Engineer: A tyrosine sits one helical turn from a pair of leucines on our target, a STAS/SEC14 domain-containing protein from Pontibacter. The binder is a nanobody, and numbering runs sequentially along each chain.

Target: MILYENGFIRLEYDASTDLLYVDGPDVQEYALLRVYEASNIIVGAIGKYNIKRLLIDSSETIVDISHEDYKVVMNQFTRDLMKTSLQKVVRVATSDAARESGVEKYVKQVSQSAKPSLAFQNFTSRAAAIAWLRAE

Starting nanobody: QVQLQESGGGLVQAGGSLRLSCAASGSISDNGIFTWYRQAPGKQREWVATMVSEDRKFYASSVEGRFTLSRDNAKNTVYLQMNSLKPEDTAVYYCNLFQNFDHYWGQGTQVTVSS

A model of the two together, with the target as the first chain:
Amino acid sequence: MILYENGFIRLEYDASTDLLYVDGPDVQEYALLRVYEASNIIVGAIGKYNIKRLLIDSSETIVDISHEDYKVVMNQFTRDLMKTSLQKVVRVATSDAARESGVEKYVKQVSQSAKPSLAFQNFTSRAAAIAWLRAE
Amino acid sequence: QVQLQESGGGLVQAGGSLRLSCAASGSISDNGIFTWYRQAPGKQREWVATMVSEDRKFYASSVEGRFTLSRDNAKNTVYLQMNSLKPEDTAVYYCNLFQNFDHYWGQGTQVTVSS
């Protein structure tokens, strides 16, 4: 079921597995406000439908943002997710190696401060990511 | 249900200052995004400024350096401090809250800047 879709972001929810699929939006400095709006949409959907499992597919996402601004975006998003019913989050990595090395380290630091029930993992394969989300 | 009420508009001389308030009531999300828009007579509504958080504020180029957003979380109120006002700032100012897939609008407050 498509919960939300525009030219920037798409949310698809599978109620049978309680899994929200998100096509990760491009993260670009000149459109940073739109990135924050997309984050609000994702957090809002999780809260409205009591969603437990989130997949963000960033494998084809364009990332053109300073490392510092990316950290700020991720910190805010992670704090918002920690206030929801969410239990597991998986991200499918982009091919941007410089951004990927910083992202993994940074998310690990934030996730260690999260509630004990919120698990986070990175994958390079969408299929592996889905398998991990469905695992007990 | 969310309701927004703007206040603080009025008549001011060019170069003067006003502070607009947007008071929100009802169930307000911590990740709600507040935006100010303005609409001059005979013109389309124009984006002015957006507050995502206290550390993340965005301004239209026409107001940057003159207008400042702030927030009082205890009152669920966002403020727009408008300094060095110009006749071109004359408009009805609207507050918008975006949360949970919905936009909420206030009724607007008139700002008139005389030369």

Analyst: Every structure and binding effect here is computed rather than measured.

Engineer: What do N to M at position 31 and I to N at position 33, both in CDR1, do to the interaction?

Analyst: They are predicted to loosen it. Neither the start nor this variant has a reliable pose, so contacts cannot explain why. The start remains the current lead.

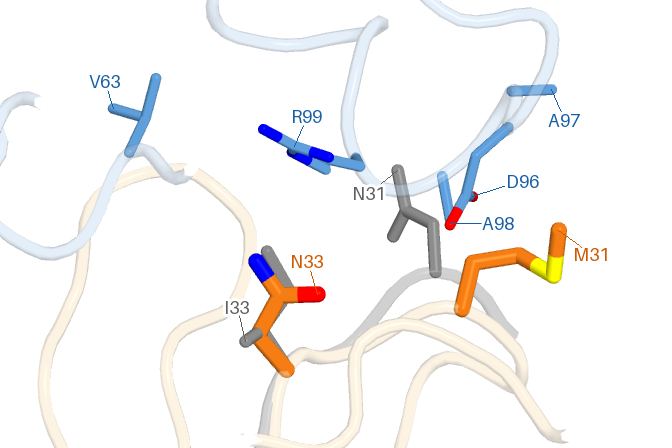
N to M at position 31 and I to N at position 33, overlaid in the variant's pose near target V63, D96 and R99, with old side chains gray, new ones orange and target residues blue. Dashes in these pictures mark polar contacts in a single prediction; the description keeps to bonds found in a majority of the models.

Engineer: Should N to Y at position 31, with V to F at position 52 in CDR2, enhance or reduce affinity?

Analyst: The pair is expected to enhance it greatly, and this becomes the current lead. A definite pose appears, with Y31 against target V43 and D80 and a backbone hydrogen bond to target N40. F52 lies on target L33, E37, N40 and that helical tyrosine, Y36. Broad rings plausibly cover this surface better, though neither mutation can take sole credit.

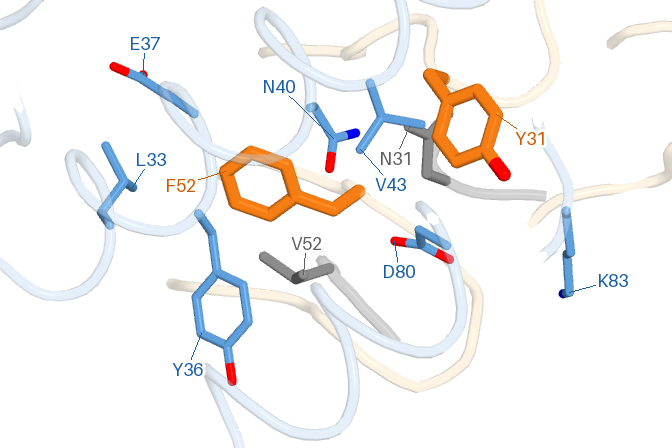
N to Y at position 31 and V to F at position 52, with target L33, Y36, N40, V43 and D80.

Engineer: If the current lead acquires F to Y at position 52 and F to T at position 101, in CDR3, which way does binding move?

Analyst: Sharply downward, most likely. F52 has its helical patch and F101 touches target L3, Y4 and A45, but the variant cannot be placed reliably. Burying a hydroxyl, losing a ring, or both could be responsible.

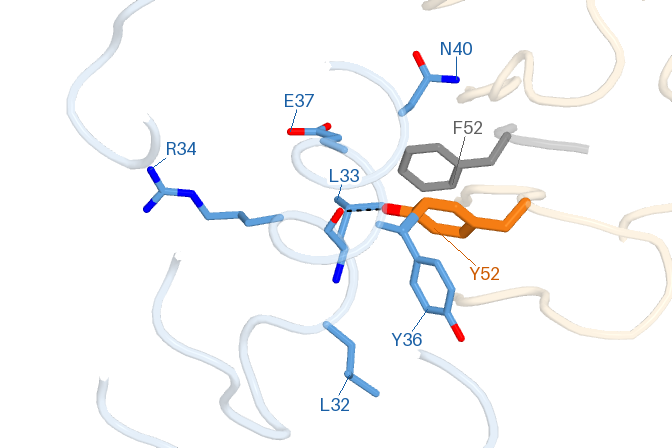
F to Y at position 52, with target L33, Y36, E37 and N40.

Engineer: Is Y to H at position 31 with F to H at position 52 an upgrade?

Analyst: No, a large predicted downgrade. The old rings reach target V43 and L33 respectively, while the histidines leave the pose uncertain. Smaller, more polar rings may cover those nonpolar side chains poorly.

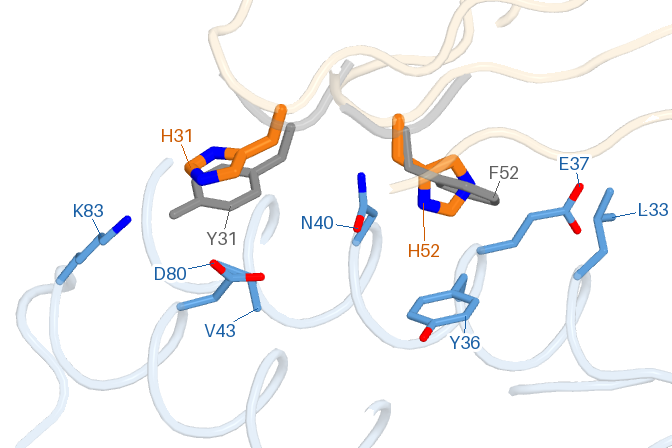
Y to H at position 31 and F to H at position 52, overlaid on the earlier pose beside target L33, Y36, V43 and D80.

Engineer: Up, down or flat for I to F at position 33?

Analyst: Up, in the prediction, making this the current lead. F33 meets target E37 and N40 as isoleucine does, perhaps fitting better with its flat face. Elsewhere, binder F101 gains target I41 and Y49, while binder R56 loses a hydrogen bond to target N40.

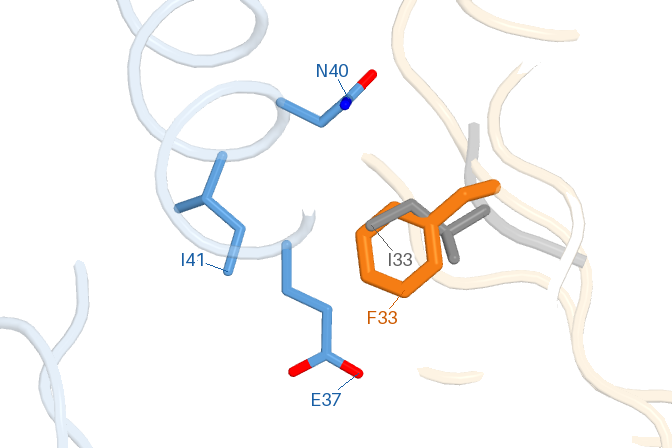
I to F at position 33, with target E37, N40 and I41.

Engineer: With F to K at position 52 and N to F at position 100, in CDR3, would the binder hold more firmly?

Analyst: No, far less firmly, as modelled. In the current lead, F52 covers target L33 and Y36, and N100 touches target K48; the variant has no dependable pose. A charge on that largely nonpolar patch may be costly, though the added ring could also interfere.

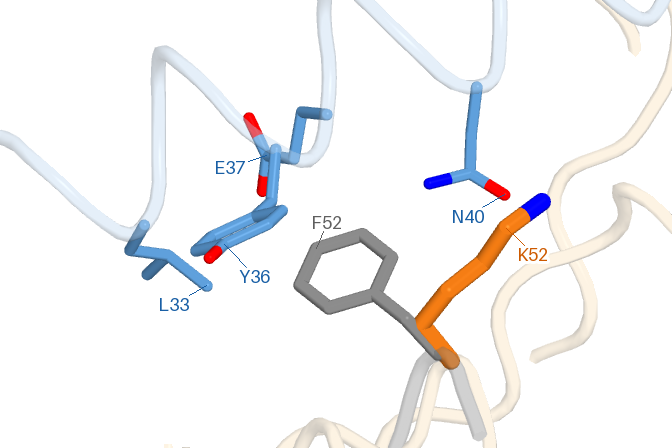
F to K at position 52, overlaid on the earlier pose beside target L33, Y36, E37 and N40.

Engineer: What do Y to F at position 31 and F to Y at position 58, in CDR2, do to the interaction?

Analyst: They are computed to loosen it. F31 keeps target V43, G44 and D80 and adds T84, while Y58 keeps target L33 and Y36 but loses L32. A hydroxyl may suit the leucine pair poorly, but removing one from binder position 31 could matter too.

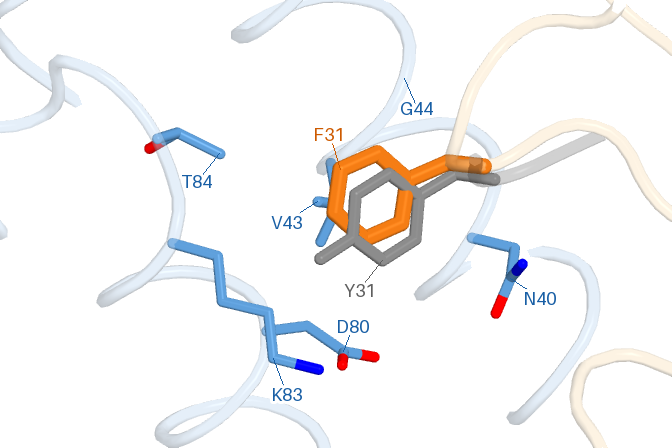
Y to F at position 31, with target V43, G44, D80 and T84.

Engineer: Is F to N at position 33 with N to K at position 100 enhancing or reducing?

Analyst: It is expected to reduce affinity greatly. Contacts from F33 to target E37 and N40, and from N100 to target K48, give way to an uncertain pose. Lost ring surface and repulsion between lysines are both plausible causes.

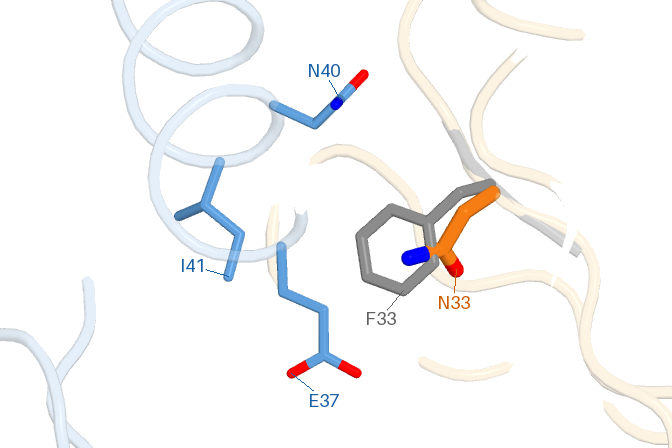
F to N at position 33, overlaid on the earlier pose beside target E37, N40 and I41.

Engineer: Suppose the current lead takes F to L at position 33. Where does binding go?

Analyst: Far downward, the prediction says. Leucine still touches target E37 and N40, but binder F101 loses target Y49. Since isoleucine also trails phenylalanine and lacks that contact, the ring may help seat CDR3, although the contacts hardly explain so large a drop.

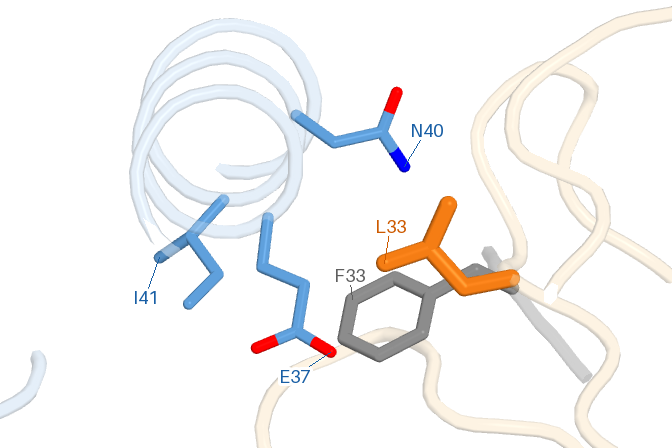
F to L at position 33, with target E37, N40 and I41.

Engineer: Is E to N at position 54 with R to I at position 56, both in CDR2, an upgrade?

Analyst: Yes, a predicted upgrade, and it becomes the current lead. E54 has no lasting contact, and N54 only grazes target Q76. R56 touches target Y36 and Q76, whereas I56 keeps just Y36. Binder Y31 gains packing against target N40, framework W47 gains target Y30, and binder N100 leaves target K48. A compact nonpolar side chain may suit the helical tyrosine, but the two mutations' effects cannot be separated.

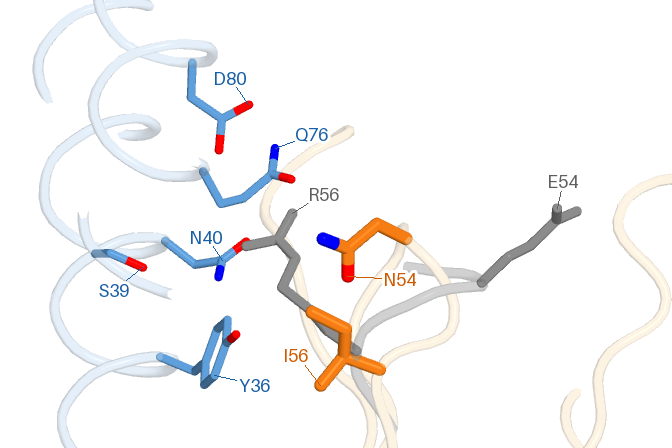
E to N at position 54 and R to I at position 56, with target Y36, N40 and Q76.

Engineer: Up, down or flat for F to L at position 33 with F to I at position 98, in CDR3?

Analyst: Steeply down, as computed. F33 rests on target E37 and N40, and F98 on target Y4 and I41; without these rings, no convincing pose emerges. The leucine is already unfavorable alone, so the isoleucine's share is unclear.

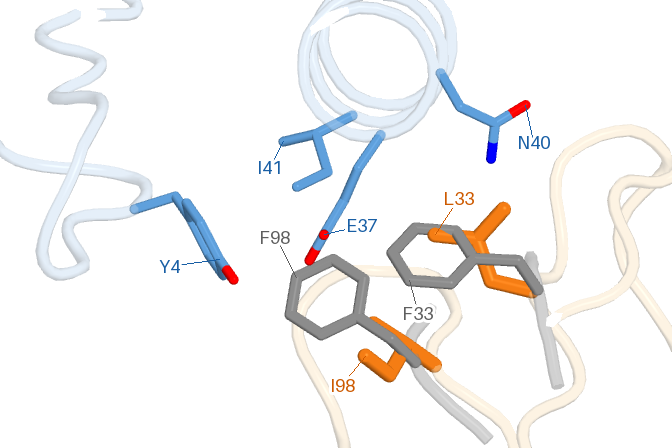
F to L at position 33 and F to I at position 98, with target Y4, E37, N40 and I41.

Engineer: Would I to M at position 56 with F to W at position 58 give a firmer hold?

Analyst: No, a much weaker one is predicted. M56 keeps target Y36 and adds Q76, and W58 meets target L32, L33 and Y36 like the phenylalanine. However, binder Y31 loses target N40 and binder W47 loses target Y30, suggesting that the larger side chains disturb the fit elsewhere.

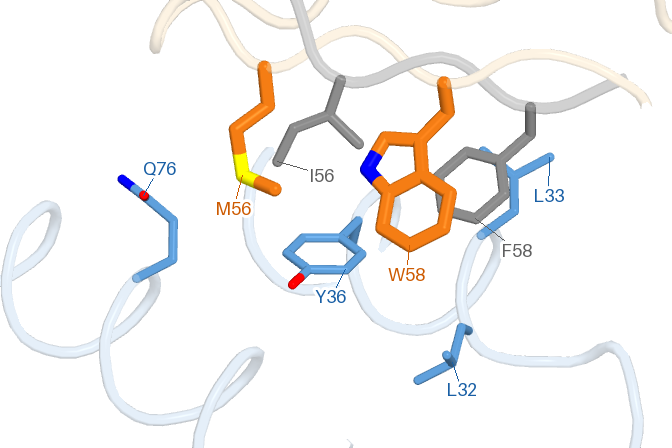
I to M at position 56 and F to W at position 58, with target L32, L33, Y36 and Q76.

Engineer: What does F to Y at position 101 do to the interaction?

Analyst: It greatly loosens the modelled interaction. F101 nestles among target L3, Y4, A45 and Y49. Tyrosine gains a hydrogen bond to the backbone of target A45 but loses L3 and Y49. That bond apparently cannot repay the lost nonpolar packing.

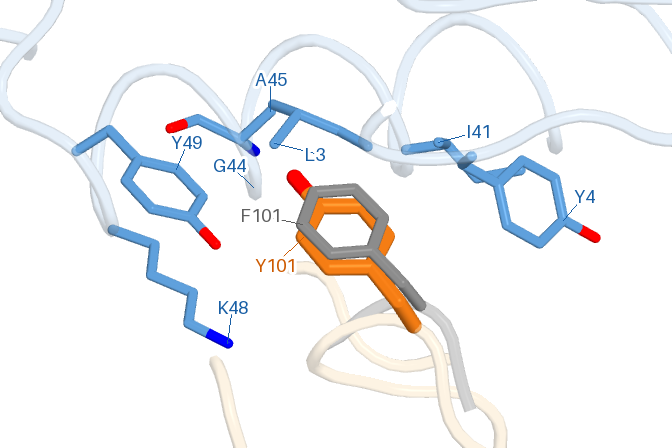
F to Y at position 101, with target L3, Y4, A45 and Y49.

Engineer: Should N to T at position 54 with F to W at position 58 enhance or reduce affinity?

Analyst: A reduction is expected. T54 gives up the faint touch on target Q76, which binder I56 now reaches. W58 keeps the phenylalanine's partners, but binder Y31 again loses target N40. Tryptophan is the shared suspect, though it never appears alone.

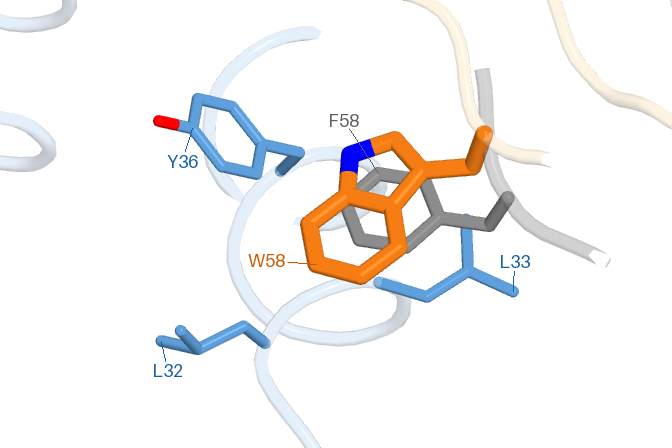
F to W at position 58, with target L32, L33 and Y36.

Engineer: With T to F at position 50, in CDR2, and F to N at position 58, which way would binding move?

Analyst: Downward, most likely. F50 extends threonine's contact with target L33 to L32 and Y36, while N58 retains only target L32. The pose shifts: binder F33 gains target L33 and Y36, binder F52 trades target L33 for Q76, and binder Y31 loses target N40 and G44. The relocated ring seems an imperfect substitute.

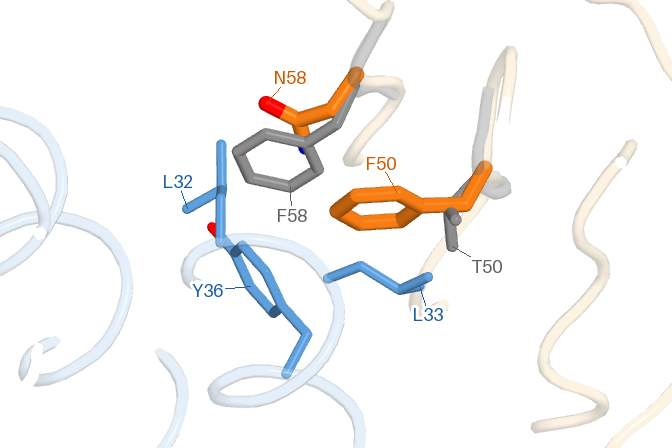
T to F at position 50 and F to N at position 58, overlaid in the variant's pose beside target L32, L33 and Y36.

Engineer: Which design comes out best?

Analyst: The current lead, carrying Y31, F33, F52, N54 and I56. It is predicted to bind far better than the start, with a confidently modelled interface.

Final nanobody: QVQLQESGGGLVQAGGSLRLSCAASGSISDYGFFTWYRQAPGKQREWVATMFSNDIKFYASSVEGRFTLSRDNAKNTVYLQMNSLKPEDTAVYYCNLFQNFDHYWGQGTQVTVSS

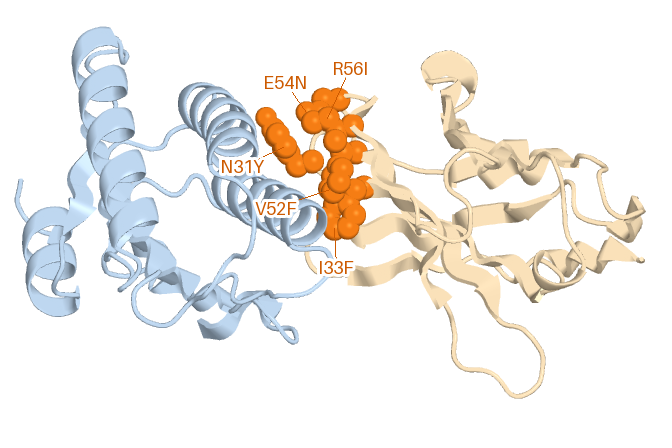
The whole complex, with the target pale blue, the binder pale orange and side chains that differ from the start as orange spheres.

Engineer: What does this target want from a binder?

Analyst: The predictions favor aromatic rings along its helices: Y31 against target V43 and D80, F33 against target E37 and N40, and F52 and F58 around target L33 and Y36. Binder W47, T50 and a compact, nonpolar I56 border that patch. In CDR3, F98 covers target Y4 and I41, while F101 spans target L3, Y4, A45 and Y49.

The clearest things to avoid are leucine or isoleucine at binder position 33 and tyrosine at 101. Paired mutations also argue, less directly, against polar or charged residues at 52 and bulkier or more polar ones at 58. Overall, the predictions favor close-fitting rings, mostly phenylalanine.